# Designing a minibinder against a GrxB glutaredoxin

This site on a GrxB-family glutaredoxin from Aeromonadaceae poses a problem of mixed chemistry. Aromatic rings and a methionine lie among carboxylates, amides and exposed backbone, so a binder has to cover greasy surface while compensating any polar group that it takes out of water.

Target sequence: MKLYLFDHCPFCVKAMMAAGYAGLKVEYVYLDNHDVAARERMVGYNAVPILEKDDGSFMAESADIVELLMDNSSKTLAPSAFDERISQWQERYQQTLWNLIFPRDVRLPLPEFAKPEAIEYFTRNKTAMLGHSFEQALLETPAHLADMRAALARLDWLLPPSERADKRLGWDDIHFFPTLRNLTMVSGLEFGTRLNAYLDEVSQLTGVALYRDMAC

Starting minibinder, 72 residues: MSREEYMKIKEKLYKIADKAEKGDAEAIYQLAQIVLENLTLFSKLFYGNSSDLGLSEEDIHFLRRMFKMAYS

Predicted structure:
Amino acid sequence: MKLYLFDHCPFCVKAMMAAGYAGLKVEYVYLDNHDVAARERMVGYNAVPILEKDDGSFMAESADIVELLMDNSSKTLAPSAFDERISQWQERYQQTLWNLIFPRDVRLPLPEFAKPEAIEYFTRNKTAMLGHSFEQALLETPAHLADMRAALARLDWLLPPSERADKRLGWDDIHFFPTLRNLTMVSGLEFGTRLNAYLDEVSQLTGVALYRDMAC
Amino acid sequence: MSREEYMKIKEKLYKIADKAEKGDAEAIYQLAQIVLENLTLFSKLFYGNSSDLGLSEEDIHFLRRMFKMAYS
């Protein structure tokens, strides 16, 4: 099987988490961020992640891909227990997340941004979403860091899987780790002992690397 | 309750979807605002029993596609 991905994309990270946790041999194929036509040829619309199954057929939708990958393994994901807390946290802080992450995504040496055209495509679309430039978002970093420090302080309920009654990776982790993983690209943001233990353990269980060494 | 809320979001998104998918900056900004205003409802499309929302598969697919534009 092959996964067609962006490394930075939270939905793609959900699929990578499932592949790694399942222990499956899945080839990762990183796409150019601007190459919409490649994705349209595979699934008929602009989407990532895309799974190429062993029969050569393609499917999209990260949740469906996660389920398929887990069904091909001896493991199961723990059911969601904190979906409302995760969604409310994301709702409250989503604009802050965008301002911290989008300008930094294109500064990382990621394969989806290897070409200038990919950086231009991403920057045009994401500045349209923000309503201002990446340069302005970066200038406002001290304010966004203050908001995000308060946001992370609200995550005292988030335990590493090994410290939970159900020690399995769960749907809560599939939904939330991709966001917290992206925050590891942000220089000057401290996670504390508990969140660092969470990030390290989920990274180890899934094989998804953190961005700590690339923080900017 | 949730179905009615999703159908209102769908109506708003239908007006701008084609322009946003073609890279129109104002449509993309409007999409982002709709996502921010309704993030909890969008998150439910990807959590648990999305089939319990009373939506057709076509509507779920459309709403998921619009949400993912804001994140890819």
């Amino acid at each position: 099987m092959k996964l067609y991905l962006f490394d930075h994309c939270p939905f793609c990270v959900k699929a990578m988490m499932a592949a790694g946790y399942a222990g499956l041999k899945v080839e990762y194929v990183y796409l150019d961020n601007h190459d919409v036509a490649a994705r349209e040829r595979m699934v008929g619309y602009n989407a990532v992640p895309i799974l190429e199954k062993d029969d050569g057929s393609f499917m999209a939708e990260s949740a469906d891909i996660v389920e398929l990958l887990m069904d091909n393994s001896s493991k199961t994901l723990a059911p969601s227990a904190f979906d409302e807390r995760i969604s409310q946290w994301q709702e409250r802080y989503q604009q802050t997340l965008w301002n911290l992450i989008f300008p930094r995504d294109v500064r990382l040496p990621l394969p989806e941004f290897a070409k200038p055209e990919a950086i231009e495509y991403f920057t045009r679309n994401k500045t349209a979403m923000l309503g201002h430039s990446f340069e302005q978002a970066l200038l406002e970093t001290p304010a966004h860091l203050a908001d995000m420090r308060a946001a992370l302080a609200r995550l005292d309920w988030l335990l590493p899987p090994s410290e939970r009654a159900d020690k399995r990776l769960g749907w809560d982790d599939i939904h939330f780790f991709p966001t917290l993983r992206n925050l590891t690209m942000v220089s000057g943001l401290e996670f504390g002992t508990r969140l660092n233990a969470y990030l390290d353990e989920v990274s180890q269980l899934t094989g998804v690397a953190l961005y700590r060494d690339m923080a900017c | 309750m949730s179905r009615e809320e999703y159908m209102k979001i769908k109506e708003k998104l239908y007006k701008i979807a084609d322009k946003a998918e073609k890279g129109d900056a104002e449509a993309i900004y409007q999409l982002a605002q709709i996502v921010l205003e309704n993030l909890t409802l969008f998150s439910k499309l990807f959590y648990g029993n999305s089939s319990d929302l009373g939506l057709s598969e076509e509507d779920i697919h459309f709403l998921r596609r619009m949400f993912k534009m804001a994140y890819s």

All structures and binding effects here are computed predictions, not experimental measurements.

In the starting design, binder helix 2 runs along the target's E91, Q94, W98 and M129 and reaches target F11. Helix 3 meets the target's Y45, E61 and F11, and the C-terminal residue lies by target H8. Each step applies one or more swaps, chosen by a script, to the parent, meaning the best design so far.

## Around target F11 and the binder's C terminus

Step 1 makes the swap F46H in helix 2, and predicted binding is weaker. The phenylalanine rests against target F11. Histidine keeps that contact and adds a hydrogen bond to target S62, while elsewhere binder Y29 gains target L130 and binder S72 loses its backbone bond to target H8. The new hydrogen bond may not repay the cost of burying a more polar ring. The parent keeps F46.

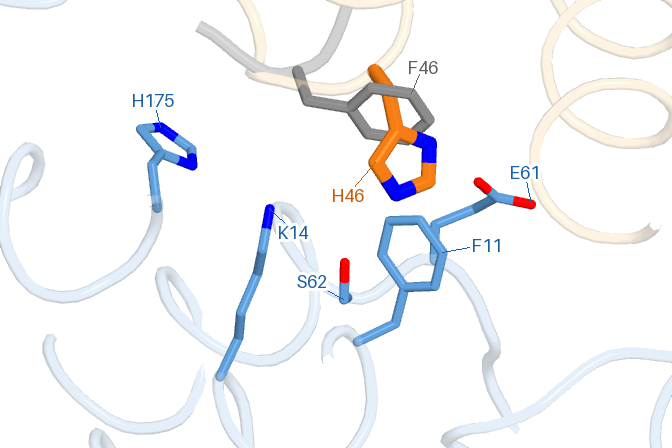
F46H is shown with the old side chain in gray, the new one in orange, and target residues including F11 and S62 in blue. These views use one predicted model apiece and draw its polar contacts as dashes; the text counts only contacts that most of the models share.

Step 2 pairs Y71F, at the end of helix 3, with the terminal S72Q. Computed binding goes up. Without its hydroxyl, residue 71 gives up a hydrogen bond to target Q94, but it still lies against target F11 and Q94 and now meets P10. Glutamine 72 keeps the backbone bond to target H8, adds one to N33, and reaches target A47 and V48, hydrogen bonding to the V48 backbone. Either the less polar ring or the longer terminal side chain could be responsible. Both are carried forward.

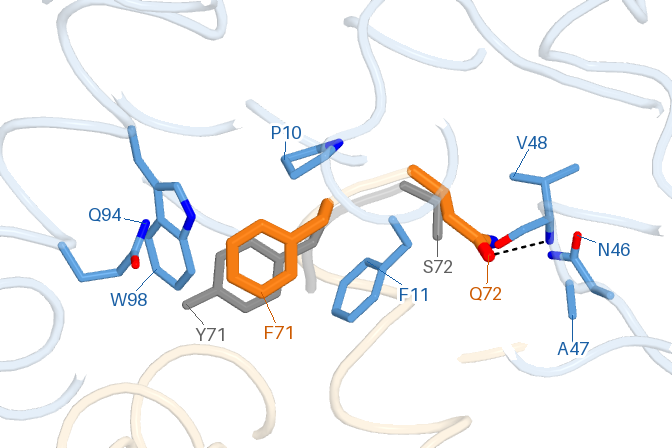
Y71F and S72Q appear with target P10, F11, A47, V48 and Q94.

Step 3 tries M69I and F71M in helix 3, and predicted binding is about the same. Isoleucine 69 loses the backbone bond to target K126, which methionine 71 now makes. Residue 71 stays on target F11 but exchanges P10 and Q94 for W98. The whole binder also shifts, gaining contacts with target N46, E40 and R124 as its own I28 and Y29 leave target A128, M129 and G131. These changes may offset one another, so the step says little about methionine in the original pose. Neither swap is kept.

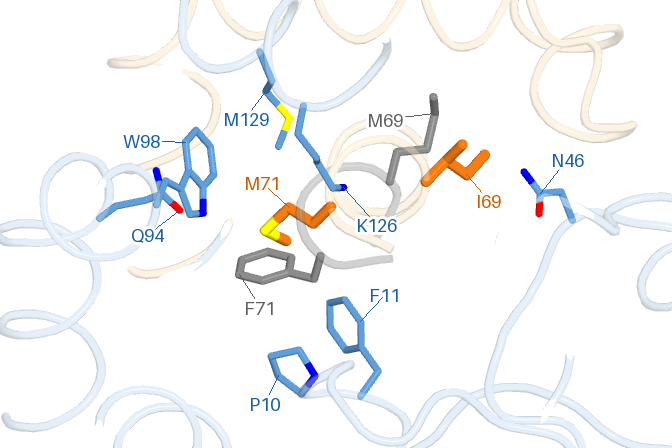
M69I and F71M are drawn among target P10, F11, W98 and K126.

## The target helix around E91

In step 4, L39M in helix 2 has a positive predicted effect. Methionine touches the same target residues as leucine, Q90, E91 and Q94, and retains the backbone bond to E91. Elsewhere, binder A70 picks up contact with target M129. A flexible, unbranched chain may fit better along the carbon stems of these polar residues, although the unchanged local contacts do not establish why it helps. M39 joins the parent.

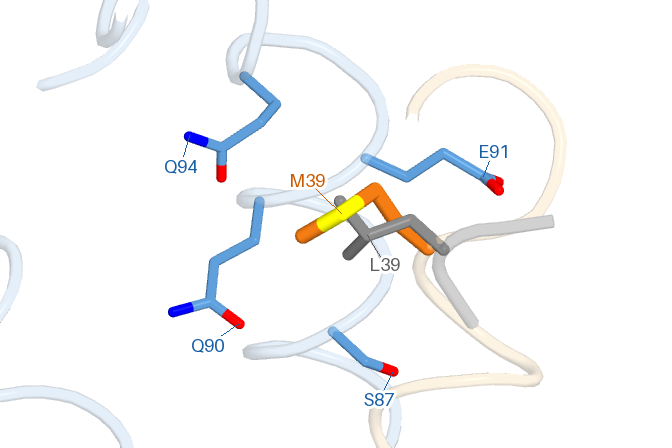
L39M is shown beside target S87, Q90, E91 and Q94.

Step 5 combines T40V in helix 2 with H61V and M69F in helix 3, and predicted binding is stronger. Valine replaces threonine's hydroxyl with a methyl, giving up a side-chain hydrogen bond to target E91 while extending its packing from target S87 to Q88 and E91. Residue 61 still touches target Y45, and residue 69 keeps its backbone bond to target K126. Binder A70 gains a backbone bond to K126 too, and binder F71 reaches target W98. Closer packing is a plausible cause, but no single swap can take the credit. All three enter the parent.

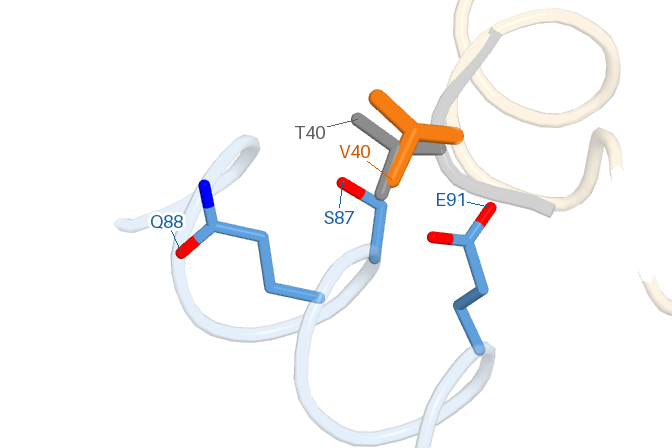
T40V sits alongside target S87, Q88 and E91.

## Target W98, M129 and the edges of the site

Step 6 puts V61H and A70L into helix 3, leaving computed binding essentially level. Histidine lies on target Y45 as valine does. Leucine preserves alanine's contacts with target W98, M129 and K126 without finding a new partner, while binder V35 loses touch with W98. The extra bulk seems to be accommodated without benefit, and the parent stands.

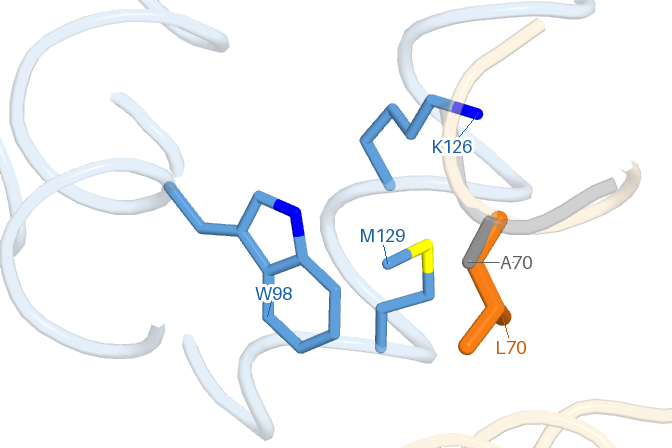
A70L is drawn with target W98, K126 and M129.

Step 7 brings A20V in helix 1, Y47F in the loop after helix 2, and R64K in helix 3. The predicted effect is neutral. Position 20 has no lasting target contact in either form. Phenylalanine 47 loses the hydrogen bond to the backbone of target D83, but stays against D83 and H175 and adds I86. Lysine 64 only grazes target E61, where arginine forms a salt bridge. These polar links appear dispensable, unless the added packing masks their loss. None of the swaps is adopted.

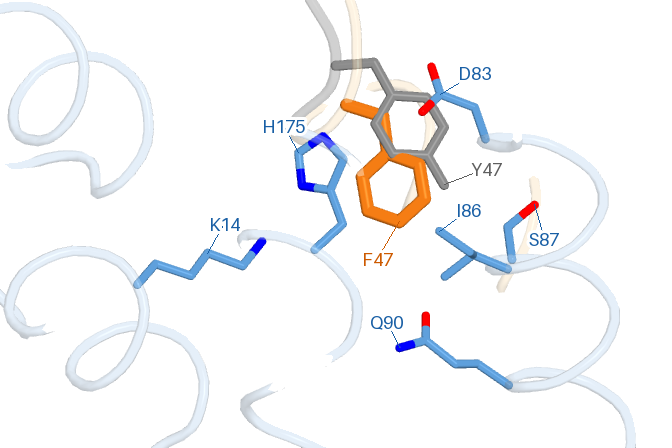
Y47F appears near target D83, I86 and H175.

With N38K in helix 2 and R65S and A70K in helix 3, step 8 sends computed binding sharply down. In the parent, N38 brushes target E91, R65 leans on target Y45, and A70 sits against target W98 and M129. The variant cannot be placed reliably on the target, so its contacts are unknown. Forcing a charged lysine into the nonpolar surroundings of position 70 is a reasonable suspect, though the other swaps may contribute. All three are dropped.

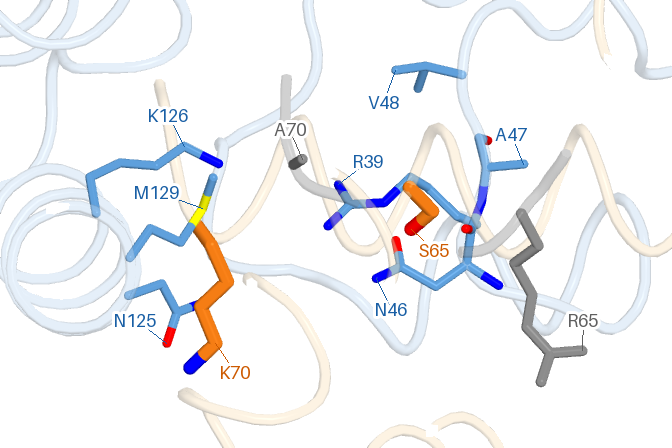
A70K and R65S are laid onto the parent's pose, near target N46, K126 and M129.

## Helix 3 and the target loops

Step 9 joins Y29H in helix 2 to the reversions F71Y and Q72S, and predicted binding weakens. Histidine 29 trades contact with target G131 for hydrogen bonds to the backbone of target A128 and M129. Tyrosine 71 recovers its bond to target Q94 but leaves P10 and W98. Serine 72 retains a backbone bond to target N33 while losing F6, H8 and V48. The result agrees with step 2 in suggesting that broad C-terminal contact matters, although Y29H clouds the comparison. The parent is retained.

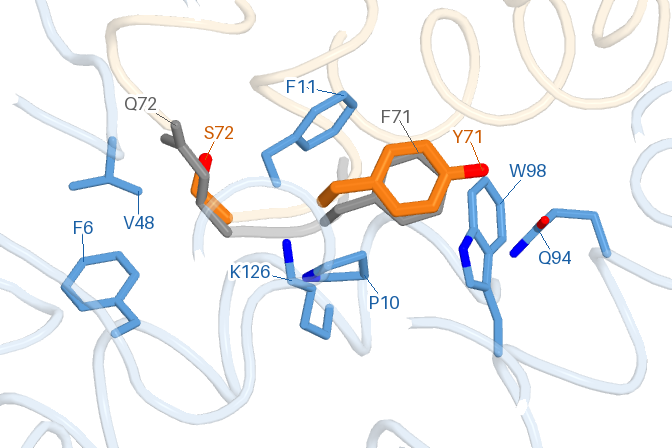
F71Y and Q72S are shown with target F6, P10, F11, V48, Q94 and W98.

Step 10 makes the loop swap D52A along with V61H and K68R in helix 3. Computed binding hardly moves. Residue 52 has no consistent contact before or after, and histidine 61 stays on target Y45, though binder R65 slips off that ring. Arginine 68 reproduces lysine's packing against target F11 and its salt bridge to target E61, probably because both offer a carbon stem with a positive tip. The swaps are not kept.

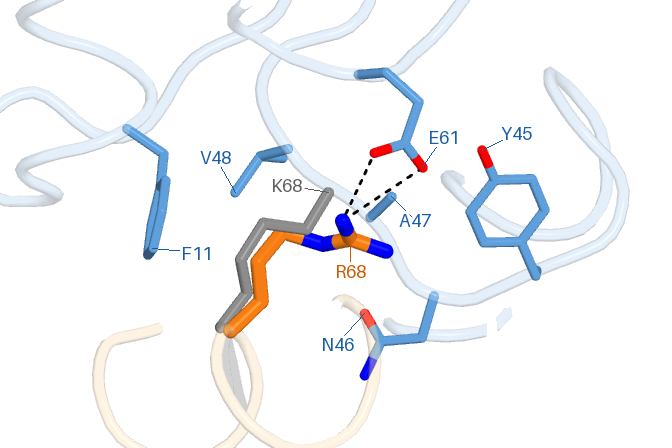
K68R is pictured with target F11, Y45 and E61.

Step 11 tests R65Q alone in helix 3, with no appreciable change in predicted binding. Glutamine rests against target Y45 just as arginine does, which suggests that this contact does not depend on positive charge. R65 stays in the parent.

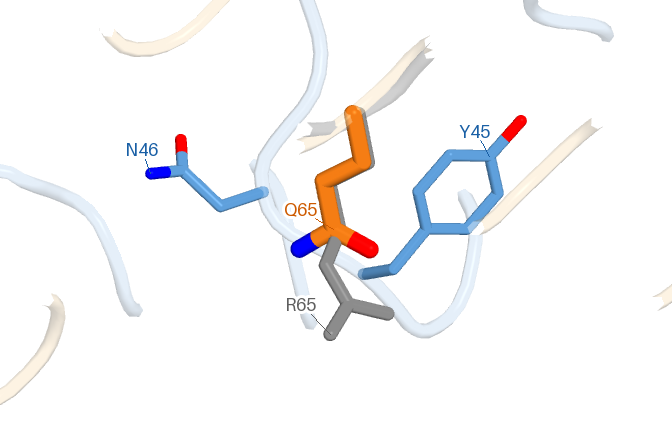
R65Q lies next to target Y45 and N46.

## Contacts surrounding target F11 and W98

In step 12, the helix 2 swaps N38S and F46I have a negative predicted effect. Residue 38 only skims target E91 in either form, and isoleucine 46 still touches target F11, so the contacts do not explain the loss. A branched aliphatic chain may cover F11 less well than a flat ring, but a contribution from N38S cannot be excluded. Both are set aside.

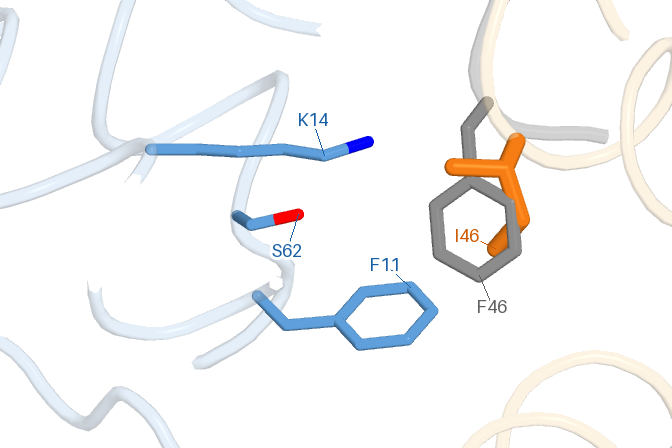
F46I is drawn beside target F11, K14 and S62.

Step 13 changes the terminal residue with Q72Y, and computed binding holds steady. Tyrosine keeps glutamine's packing against target F6 and V48, its backbone bonds to target H8 and N33, and its bond to the V48 backbone. It also spreads over target C9, N46 and A47. Reaching the shared partners seems to matter more than covering extra surface. The parent keeps Q72.

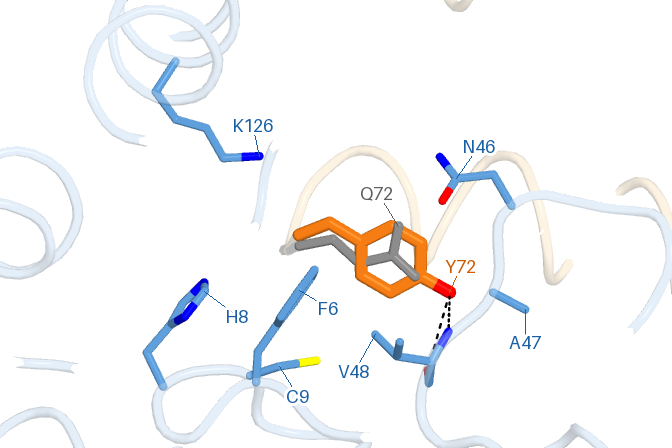
Q72Y appears among target F6, H8, C9, N46, A47 and V48.

Step 14 applies Y29F, V35N and F46I along helix 2, and predicted binding is weaker. Phenylalanine 29 keeps target G131 and adds L130, while asparagine 35 loses valine's contact with target W98. Isoleucine 46 remains on target F11. Elsewhere, binder F71 leaves W98 and binder Y47 leaves target D83. Thinner nonpolar cover on W98 is a plausible cause, as is F46I, which this variant shares with step 12. Nothing is carried forward.

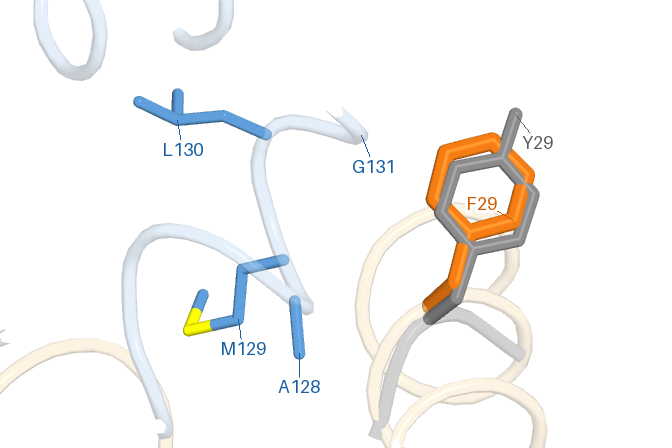
Y29F is shown along target A128, M129, L130 and G131.

Step 15 combines Q33M and M39S in helix 2 with F71V in helix 3, and the predicted effect is strongly negative. Residue 33 loses a marginal contact with target M129. Serine 39 touches and hydrogen bonds to target E91 but no longer reaches Q90 or Q94. Valine 71 keeps target F11 and W98 while losing P10 and Q94. Binder V40 also loses target S87, Q88 and its backbone bond to E91, though binder Y47 gains Q90. Shortening both 39 and 71 probably leaves the surface around target Q94 underpacked. The parent is unchanged.

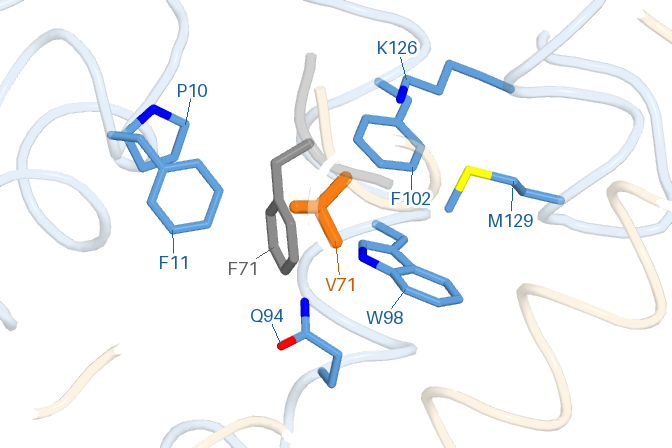
F71V is pictured with target P10, F11, Q94 and W98.

## The end of helix 2 and the adjoining loop

Step 16 pairs Y47F in the loop with V61H in helix 3, and predicted binding stays much the same. The ring at 47 still lies against target D83 and H175 without its bond to the D83 backbone, and residue 61 remains on target Y45. Here no new packing partner appears, which strengthens the inference from step 7 that the hydroxyl adds little. Neither swap is taken up.

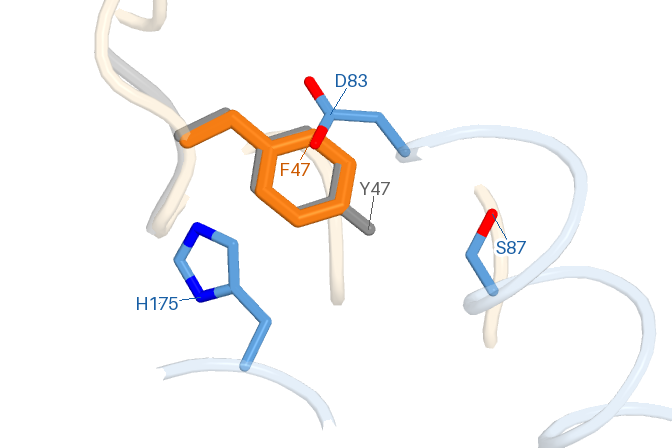
Y47F is drawn with target D83, S87 and H175.

Step 17 introduces V35A and F46N in helix 2 and F69S in helix 3. Computed binding goes down steeply. Alanine 35 no longer holds target W98, and serine 69 loses the backbone bond to target K126. Where phenylalanine 46 packs against target F11, asparagine makes only glancing contact with F11, K14, A63 and H175. Binder V40 also comes away from target E91, and binder I28 from target N125. Removing so much nonpolar bulk probably loosens the interface broadly, though the swaps cannot be separated. All are discarded.

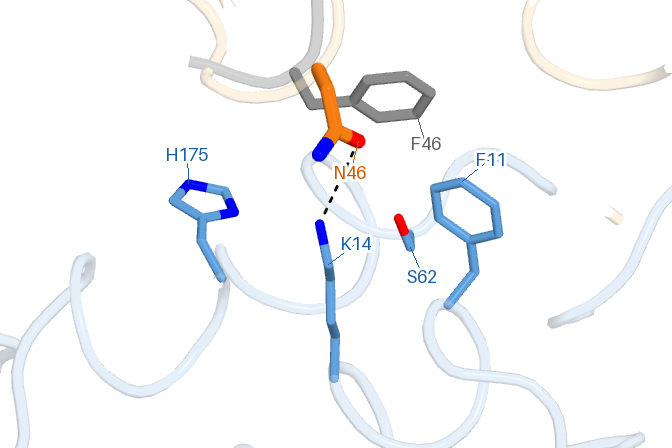
The binder's F46N swap appears beside target F11, K14, S62 and H175.

Step 18 makes S43N in helix 2, and the predicted effect is negligible. Serine scarcely reaches target S87 and Q90, whereas asparagine hydrogen bonds to both and sits against S87. The new bonds may simply replace ones that these groups already make with water. S43 is retained.

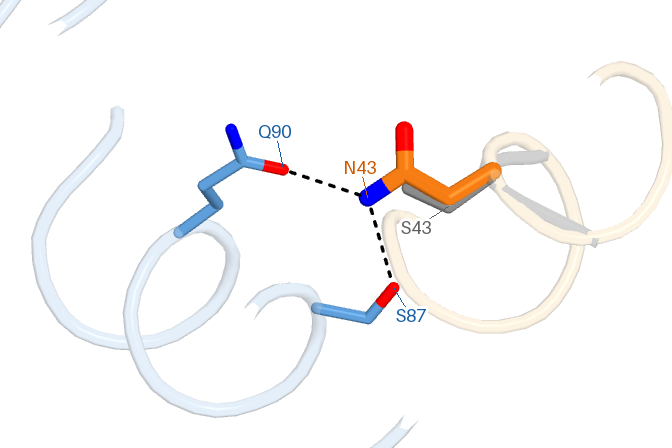
S43N is shown with target S87 and Q90.

## The interface as a whole

The best design is the one made in step 5, carrying L39M, T40V, H61V, M69F, Y71F and S72Q. Its predicted binding is far stronger than that of the starting design, and its interface is modelled with confidence.

Final sequence: MSREEYMKIKEKLYKIADKAEKGDAEAIYQLAQIVLENMVLFSKLFYGNSSDLGLSEEDIVFLRRMFKFAFQ

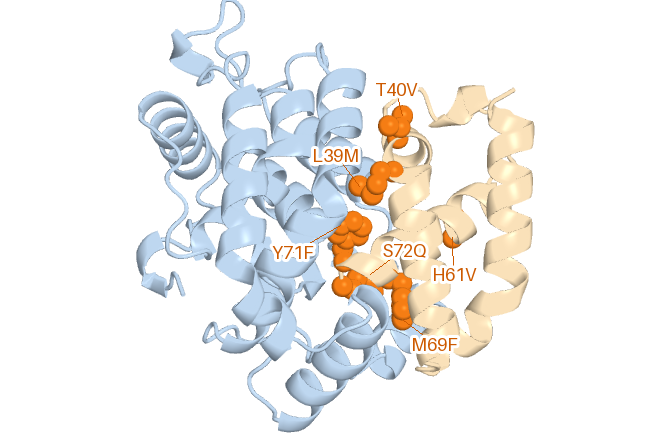
The final complex is shown with the target in pale blue, the binder in pale orange, and side chains that differ from the start as orange spheres.

The predictions favor nonpolar cover over the target's P10, F11, W98 and M129. Phenylalanine suits binder position 46, where every variant with a replacement fares worse, although only histidine is tested alone. Phenylalanine is also the best-supported choice at 71, with methionine keeping level only in a shifted pose. Binder V35 and A70 border target W98, and leucine is tolerated at 70. Along the target helix from S87 to Q94, the predictions favor methionine at binder 39, the only gain traced to a single swap. Valine at 40 and phenylalanine at 69 are supported as part of a group.

At binder position 72, the favored side chains are long enough to reach the backbone of target V48, as glutamine and tyrosine are. Lysine or arginine at 68 pairs with target E61. The edges allow more freedom, with similar computed binding for tyrosine or phenylalanine at binder 47, valine or histidine at 61, and arginine or glutamine at 65.

The predictions argue against small or polar replacements at binder 35, 39 and 46, a short side chain at 71, and lysine at 70, though most of that evidence comes from combined swaps. They also give little reason to pursue extra hydrogen bonds for their own sake, since those added at 43 and 46 bring no gain in computed binding.